# Mutations in a Minibinder for an AMMECR1 Domain-Containing Protein

The target is an AMMECR1 domain-containing protein from Pseudomonadota.

Target sequence: MTTELGKTLLAIARATIADALGNPARADESAPCLHAPGASFVTLTQQGELRGCIGTLEAHRPLLSDIKSNALAAAFRDPRFEPLQHSELGITEVEVSLLSPIQPIDFAGETDALAALRPGMDGVVLEYRHYRSTFLPQVWEQLPEPGLFMAHLKRKAGLPENFWAEDLRLSRYSVSKWRESAL

Starting binder sequence: MVDEREFERFLRRIRRRRRQARVLRRIRRAFESEEQFRLFREFVYALYLYTGRLPTPKELDFLFMGYRFF

The two are predicted to dock like this:
């Protein structure tokens, strides 16, 4: 993922928030990937502390629309925080995350499935009949052991920790991140 | 299965930490039910058992951001 893509996504997110707060701003919206389906997160921090974070796991709209919507939601509709105020713009840092398409993981049985996971890299989706759960890749930082990671992914879905079935499906995705201070 | 007595002891330890307690109160707002929030706190407790240390406020937010989707 390129530094130029990151600059583009960050500029769009910031311009969207600034415009909503009464500071008209424009960003370059011409990149072809913005008009293809995409899934993103917008994270807002202030002095290293979380201020808002909203995102999309599965692409269902153009990336441009997805980023704009998530930027507004992170700023104004994150239930953990009050809506962002104009006076906060100057102290707020934007981070954008871009998610890859979700791809099935091929495996033969549980042992093979655990060996297929890539700690620190994979976001993992678990599906079994009506049970579904996911952890984003960042969970690996606190839970790097694949057996424990899977046990808790199962519990989150509502399944027993040691559950396994032949029709259980796993999928993976990756996350690319850009932060304004790093560019 | 969570040992209820040990889980409650863990929750009391976190509540004595002002910053962690504040972060968990904010995170509660993102869940539709107390049952869903309990499941998240059981997950945090499992990580505490694995690591042997209480999570920092930033680790709680970071973990929730990675946990929160279906």
């Amino acid at each position: 993922m390129t530094t130029e893509l990151g600059k583009t996504l960050l500029a769009i997110a910031r311009a969207t928030i600034a415009d909503a707060l009464g500071n008209p701003a424009r960003a370059d919206e011409s990149a072809p990937c913005l008009h293809a389906p995409g899934a993103s997160f917008v994270t807002l921090t202030q002095q290293g502390e979380l201020r808002g974070c909203i995102g999309t796991l599965e692409a269902h709209r153009p990336l441009l629309s997805d980023i704009k919507s998530n930027a507004l939601a992170a700023a104004f509709r994150d239930p953990r925080f009050e809506p962002l105020q104009h006076s906060e713009l100057g102290i707020t840092e934007v981070e954008v995350s871009l998610l890859s398409p979700i791809q099935p993981i091929d495996f033969a049985g549980e042992t093979d499935a655990l060996a297929a996971l890539r700690p620190g890299m994979d976001g993992v989706v678990l599906e079994y009949r009506h049970y579904r759960s996911t952890f984003l890749p960042q969970v690996w930082e606190q839970l790097p052991e694949p057996g424990l990671f899977m046990a808790h992914l199962k519990r989150k879905a509502g399944l027993p920790e040691n559950f396994w079935a032949e029709d259980l499906r796993l999928s993976r995705y990756s996350v690319s991140k850009w932060r304004e201070s790093a560019l | 299965m969570v040992d209820e007595r040990e889980f409650e002891r863990f929750l009391r330890r976190i509540r004595r930490r002002r910053r962690q307690a504040r972060v968990l109160r904010r995170i509660r707002r993102a869940f539709e039910s107390e049952e869903q929030f309990r499941l998240f706190r059981e997950f945090v407790y499992a990580l505490y058992l694995y690591t042997g240390r209480l999570p920092t406020p930033k680790e709680l937010d970071f973990l929730f951001m990675g946990y929160r989707f279906f």

Every structure and every binding effect described here is computed; nothing has been measured.

## L47V

Leu47 sits on the binder's third helix, where it packs against the target's Gln142, on a helix, and Leu143, in a loop. The mutation to valine keeps the side chain greasy but trims it. Would you be so kind as to say whether the L47V mutant is predicted to bind the target more tightly or more loosely than the template, here the starting binder?

More tightly, according to the prediction. Val47 still packs on the target's Gln142 but no longer on Leu143, so the gain does not come from added contact. A likely reason is that a smaller hydrophobic side chain fits this spot more comfortably. Val47 is carried forward into the template.

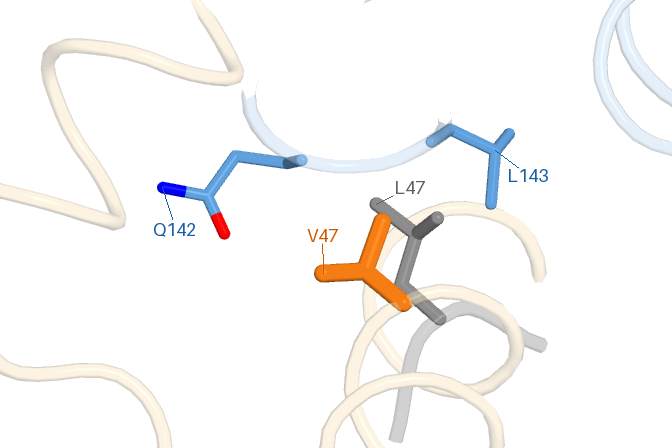
Close-up of L47V, with the old side chain in gray, the new one in orange, and the target's Gln142 and Leu143 in blue. These views use one predicted model apiece and draw its polar contacts as dashes; some don't hold up in repeat predictions, and the text doesn't count them.

## A30G

Ala30, on the binder's second helix, rests its small methyl group against the target's Arg80, a loop residue. Glycine removes that methyl. Does the A30G mutant show enhanced predicted affinity over the template?

No, the predicted affinity is comparable. Gly30 makes only marginal contact with the target's Arg80, and at the far end of the binder Phe70 loses its packing on Val125 and its backbone hydrogen bonds to Thr134 and Lys156. That such losses cost nothing visible suggests that alanine's methyl contributes little here. The template keeps Ala30.

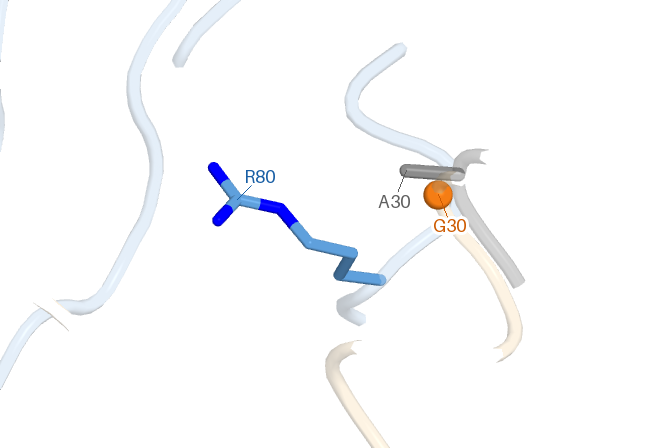
Close-up of A30G beside the target's Arg80.

## F43N/F62Y/F70Y

Three phenylalanines change together. Phe43, on the third helix, packs into a largely greasy patch of the target: Phe135, Val139 and Leu143, with His152 alongside. Phe62, on the fourth helix, packs on the target's Gln138 and Glu141, and its backbone hydrogen-bonds to Gln138. Phe70, the last residue, packs on the target's Leu57, Val125, Arg132, Ser133 and Thr134, while its backbone bonds to Thr134 and Lys156. Is F43N/F62Y/F70Y likely to strengthen binding?

No, it probably weakens it, and the predicted loss is large. The whole pose shifts. Asn43 now meets the target's Arg155 instead of the greasy patch, Tyr62 keeps only its packing on Gln138, and Tyr70 lands on Ile54. The binder's Glu42 also loses its salt bridge with Arg155. Putting a polar side chain where Phe43 was buried may be part of the trouble, but with three mutations made at once none can be blamed alone. The template is unchanged.

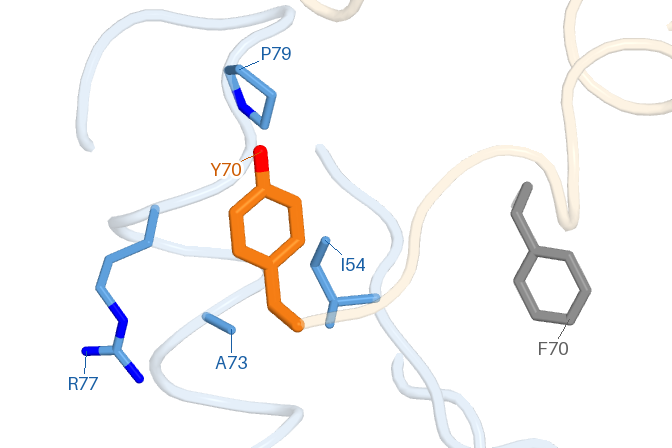
Close-up of F70Y, with the old binder laid onto the new pose, and the target's Ile54, Ala73, Arg77 and Pro79.

## M65E

Met65, on the fourth helix, packs on the target's Leu50 and Cys53, both on a strand. Glutamate replaces a greasy side chain with a negatively charged one of similar length. Does M65E leave predicted binding unchanged?

No, predicted binding goes up. Glu65 still packs on the target's Cys53, gives up Leu50, and forms a salt bridge with Arg80. The opposite charges offer a plausible reason for the gain: Arg80 is a positive residue that methionine could not pair with. Glu65 joins Val47 in the template.

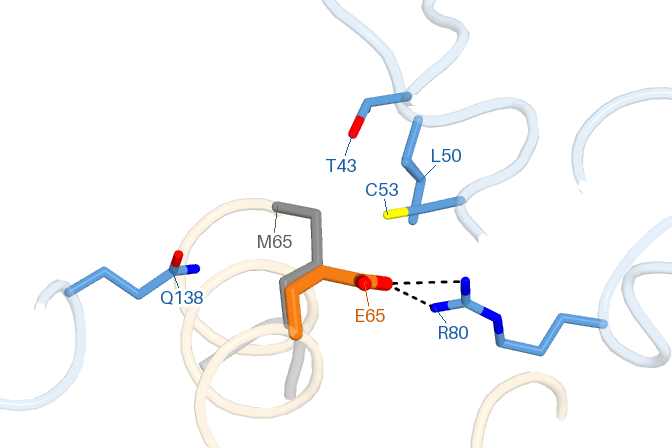
Close-up of M65E with the target's Thr43, Leu50, Cys53, Arg80 and Gln138.

## E65R

The same position is now given the opposite charge. In the template, Glu65 packs on the target's Cys53 and pairs with its Arg80. Should one expect E65R to boost binding?

No, expect a decline, a plain one by the prediction. Arg65 is far from idle: it packs on the target's Thr43, Leu50 and Cys53 and forms a salt bridge with Glu95. Yet it gives up the pairing with Arg80, and it probably suffers from bringing a second positive charge into that neighborhood. More contacts do not guarantee a better predicted binder. Glu65 stays.

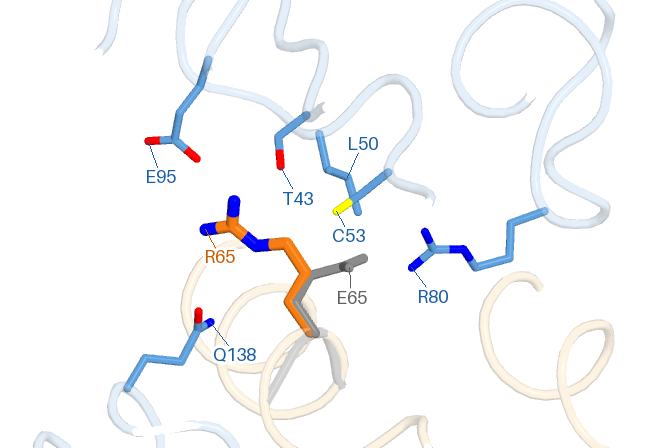
Close-up of E65R with the target's Thr43, Leu50, Cys53, Arg80, Glu95 and Gln138.

## F64Y

Phe64, on the fourth helix, lays its ring against the target's Arg80. Tyrosine keeps the ring and adds a hydroxyl. Does F64Y help or hurt the predicted binding?

Neither. Tyr64 packs on the target's Arg80 just as Phe64 does, and the hydroxyl finds no new partner. The aromatic ring, common to both residues, is probably what matters in this contact. The template keeps Phe64.

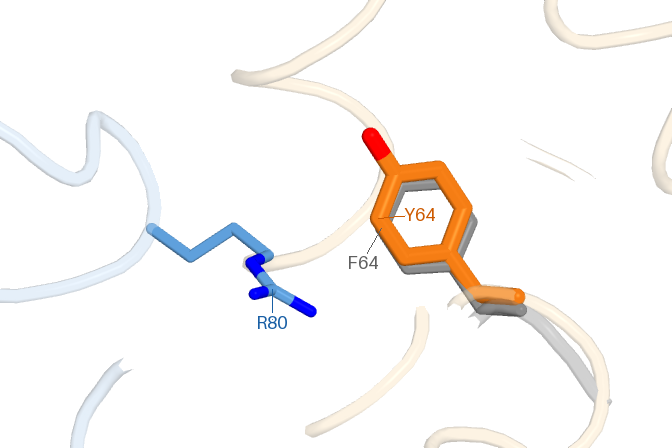
Close-up of F64Y beside the target's Arg80.

## F70W

Phe70, at the binder's tail, packs on the target's Leu57, Val125, Arg132, Ser133 and Thr134, and its backbone hydrogen-bonds to Thr134 and Lys156. Tryptophan is a larger aromatic. Is the F70W mutant predicted to bind more tightly or more loosely than the template?

Neither; it is expected to bind about as well. Trp70 keeps all of the packing and adds the target's Glu58, but both backbone hydrogen bonds disappear. The extra surface and the lost bonds may offset each other, though the contacts alone cannot prove it. Phe70 stays in the template.

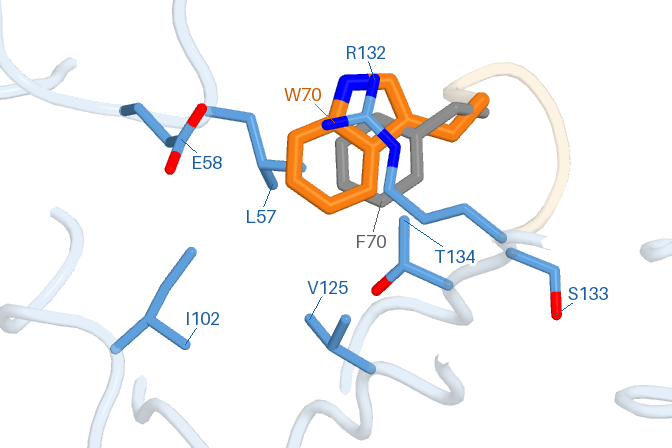
Close-up of F70W with the target's Leu57, Glu58, Ile102, Val125, Arg132, Ser133 and Thr134.

## V47Y

Back on the third helix, Val47 packs on the target's Gln142. Tyrosine is much bulkier and carries a hydroxyl. Does the V47Y mutant show enhanced predicted affinity?

No, it is sharply diminished. Tyr47 still packs on the target's Gln142, but its neighbors lose ground: the binder's Leu39 lets go of Arg155, Tyr50 of Leu143, and Glu59 of Gln142. Phe62 gains a contact with Gln142, which does not make up the difference. The likely culprit is size, in keeping with the earlier gain from trimming leucine to valine. Val47 remains.

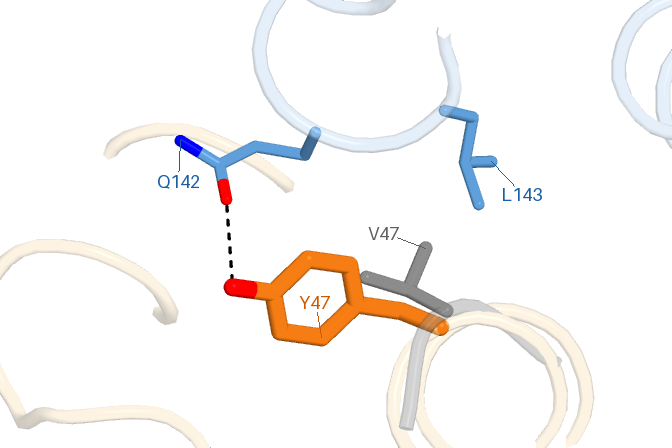
Close-up of V47Y with the target's Gln142 and Leu143.

## F70L

The tail is tested again, this time without an aromatic ring. Phe70 makes the same packing contacts and backbone hydrogen bonds described for F70W. Is F70L likely to strengthen binding?

No, the prediction is probably neutral. Leu70 packs on the target's Leu57, Arg132, Ser133 and Thr134, losing Val125 and both backbone bonds. Since tryptophan and leucine each come out level with phenylalanine, the tail seems to accept hydrophobic side chains of quite different sizes. The template keeps Phe70.

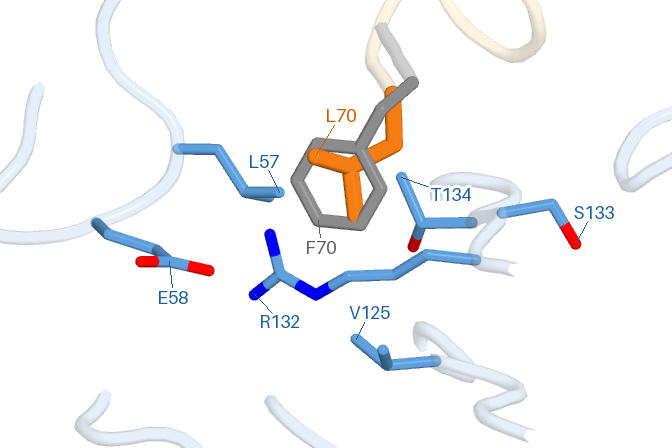
Close-up of F70L with the target's Leu57, Glu58, Val125, Arg132, Ser133 and Thr134.

## L63Y

Leu63, on the fourth helix, packs on the target's Gln142, the same residue that Val47 touches. Tyrosine is larger and partly polar. Does L63Y leave predicted binding unchanged?

No, predicted binding goes down, and by a wide margin. The model does not settle on a trustworthy placement for this mutant, so no new contacts can be described. Tyrosine's extra bulk is a reasonable suspect, but only a suspect. Leu63 stays.

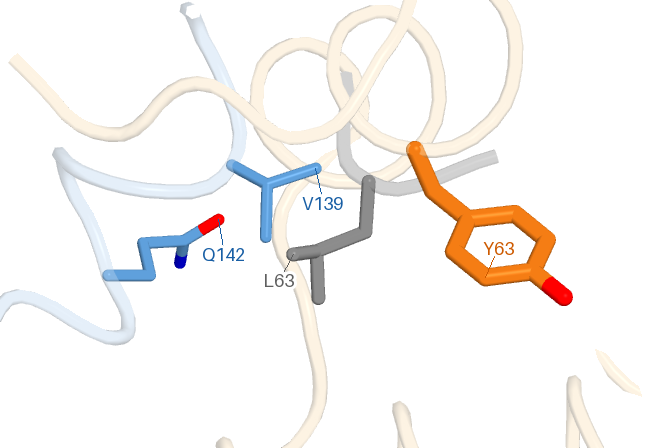
Close-up of L63Y, with the mutant laid onto the earlier design's pose, and the target's Val139 and Gln142.

## K58S/L63N/G66K

Three positions on the fourth helix change together. Lys58 only grazes the target's Gly48 and Glu49. Leu63 packs on Gln142. Gly66, with no side chain at all, forms a backbone-to-backbone hydrogen bond with the target's Leu136. Should one expect K58S/L63N/G66K to boost binding?

No, expect a steep decline. Again the predicted complex is too uncertain to read contacts from. Asparagine gives up leucine's greasy character, and lysine puts a long, charged chain where there was none; either could do harm, but this mutant cannot separate them. The template is unchanged.

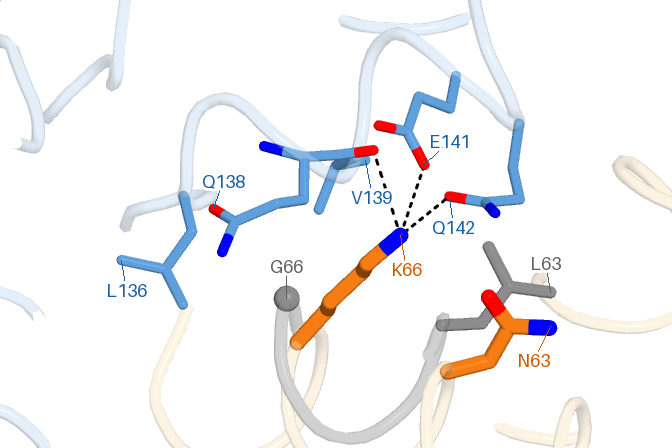
Close-up of L63N and G66K with the target's Leu136, Gln138, Val139, Glu141 and Gln142.

## E8R/A46G/F62S

Another three change at once. Glu8, on the first helix, has no steady contact with the target. Ala46, on the third helix, packs on the target's His152. Phe62, on the fourth, packs on Gln138 and Glu141, with a backbone hydrogen bond to Gln138. Does E8R/A46G/F62S help or hurt the predicted binding?

It helps. Curiously, contacts shrink: Arg8 still has no steady partner, Gly46 only skims His152, and Ser62 only skims Gln138 and Glu141. Elsewhere the binder's Ala30 loses Arg80 and Leu39 loses Arg155. The contacts do not explain the gain, and no single mutation can claim it. All three enter the template.

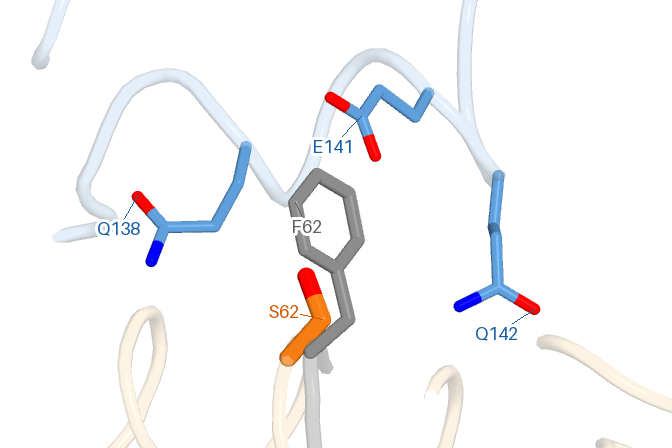
Close-up of F62S with the target's Gln138, Glu141 and Gln142.

## E59D

Glu59, on the fourth helix, packs on the target's Gln142. Aspartate keeps the negative charge on a shorter side chain. Is the E59D mutant predicted to bind more tightly or more loosely than the template?

Much more loosely, unfortunately. No reliable pose emerges, so the new contacts are unknown. As the charge is the same, the shorter reach is the natural suspect, though so large an effect from so small a change remains unexplained. Glu59 stays.

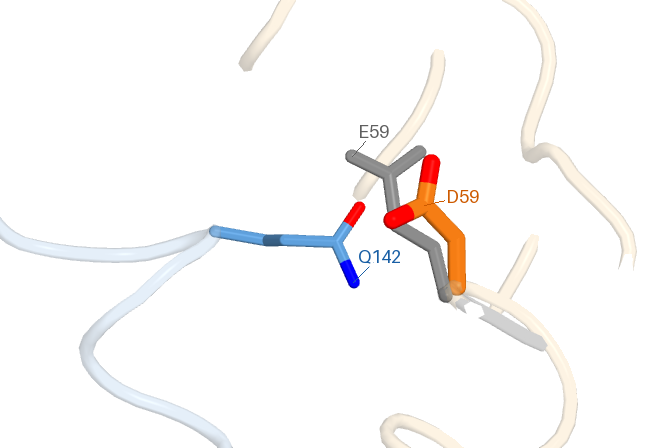
Close-up of E59D, with the mutant laid onto the earlier design's pose, and the target's Gln142.

## R26Y

Arg26, on the second helix, packs its long side chain on the target's Arg80 and Phe81, neighbors in a loop. Tyrosine swaps a flexible, charged chain for a ring. Does the R26Y mutant show enhanced predicted affinity?

No, it is greatly diminished. The pose shifts and Tyr26 finds no steady contact with the target. The binder's Arg29 loses Pro79, Val47 loses Gln142, and Phe70 loses Val125. Tyrosine apparently cannot stand in for arginine's long, charged chain here. Arg26 stays.

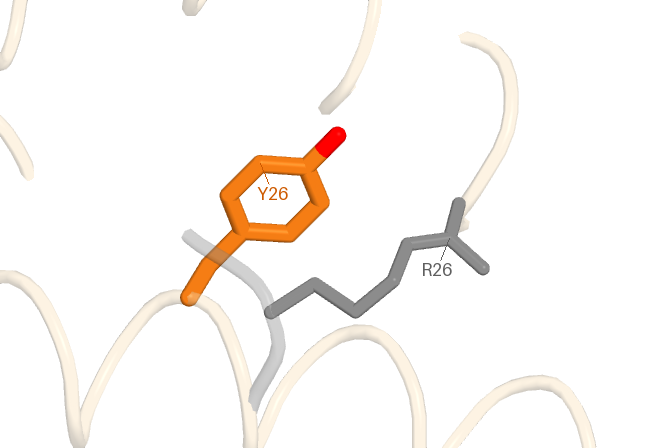
Close-up of R26Y, with the old binder laid onto the new pose and no target residue close enough to be drawn.

## R19K

Arg19, also on the second helix, forms a salt bridge with the target's Glu49. Lysine keeps the positive charge. Is R19K likely to strengthen binding?

No, it is probably neutral. Lys19 makes no steady contact with the target, so the salt bridge is gone, yet the predicted affinity holds. That pairing probably contributes little. The template keeps Arg19.

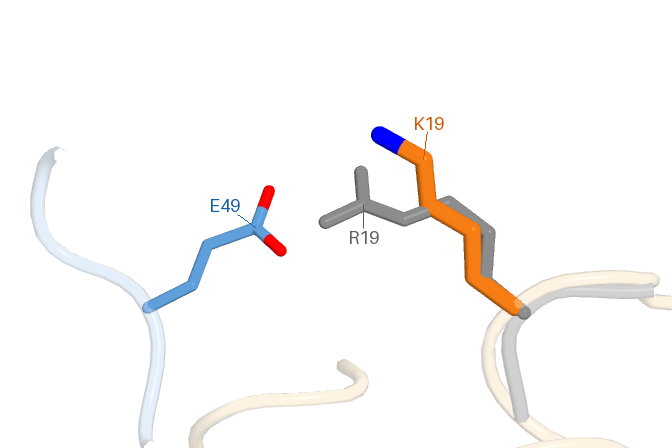
Close-up of R19K with the target's Glu49.

## G66F

Gly66 returns, now on its own. Its backbone bonds to the backbone of the target's Leu136, and phenylalanine would add a large ring. Does G66F leave predicted binding unchanged?

No, predicted binding goes down heavily. Phe66 keeps the backbone bond and even packs on the target's Leu136, Gln138 and Val139. Meanwhile the binder's Glu59 loses Gln142, Phe69 loses Leu57, and Phe70 loses Val125. The ring's bulk probably disturbs its surroundings more than its own contacts repay. Gly66 stays.

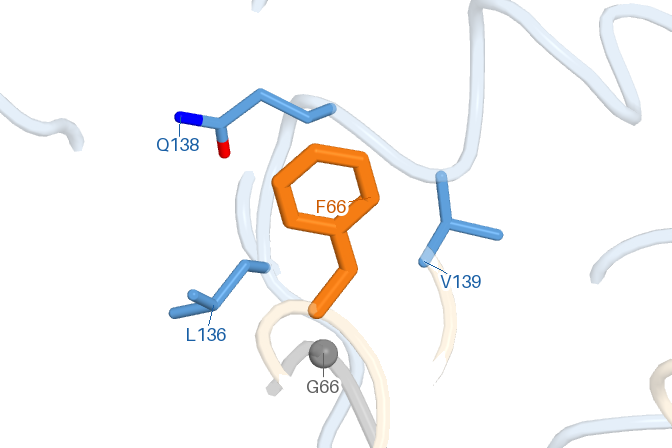
Close-up of G66F with the target's Leu136, Gln138 and Val139.

## V2L

Val2, in the loop at the binder's start, just brushes the target's Arg155. Leucine is slightly larger and equally greasy. Should one expect V2L to boost binding?

No, expect no change. Leu2 has no steady contact with the target, and the one gain, a hydrogen bond from the binder's Glu59 backbone to Gln142, brings no predicted benefit. A residue that hardly meets the target has little to lose. Val2 stays.

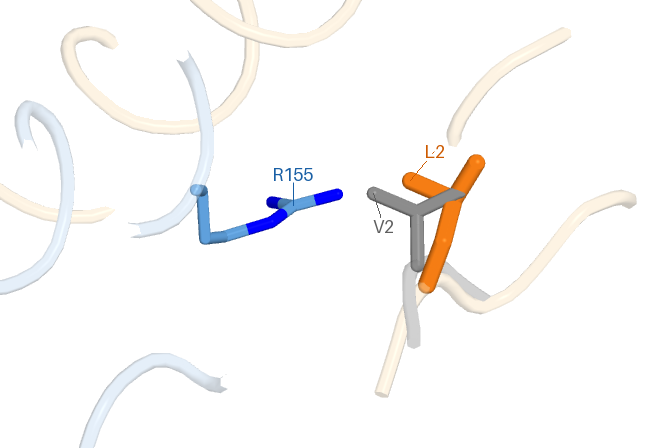
Close-up of V2L with the target's Arg155.

## R19S

Arg19 and its salt bridge with the target's Glu49 come up once more, this time with a short, uncharged replacement. Does R19S help or hurt the predicted binding?

Neither. Ser19 touches nothing steadily, and the predicted affinity is again level. With lysine and serine both neutral, neither the charge nor the salt bridge appears to matter much here. Arg19 stays.

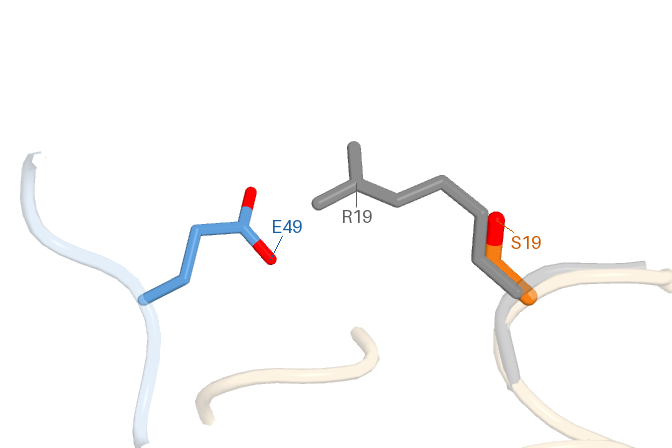
Close-up of R19S with the target's Glu49.

## The Final Design

The best design is the template as it now stands, carrying L47V, M65E, E8R, A46G and F62S. It is predicted to bind far better than the starting binder.

Final binder sequence: MVDEREFRRFLRRIRRRRRQARVLRRIRRAFESEEQFRLFREFVYGVYLYTGRLPTPKELDSLFEGYRFF

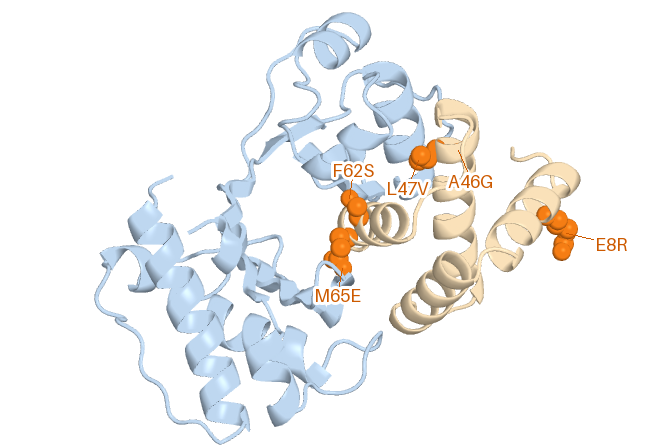
The whole final complex, with the target in pale blue, the binder in pale orange, and the side chains that differ from the start as orange spheres.

## What This Target Wants from a Binder

The predictions favor a compact, greasy contact around the target's Gln142. Position 47 does best with valine and poorly with tyrosine; position 63 favors leucine over tyrosine, and asparagine appears only in a failed combination. Position 59 favors glutamate, even over aspartate.

Around the target's Arg80, they favor a negative charge at position 65, arginine at 26 and an aromatic ring at 64. A positive charge at 65 is best avoided. Beside the target's Leu136, position 66 should stay glycine: phenylalanine is costly there, and lysine is suspect.

The tail at position 70 needs something hydrophobic but is not particular about which. Phe43 faces a greasy patch and is sensibly kept, though its replacement was tried only alongside others. Positions 2, 19 and 30 look tolerant, and the benefit of E8R/A46G/F62S belongs to the set until its members are tested singly.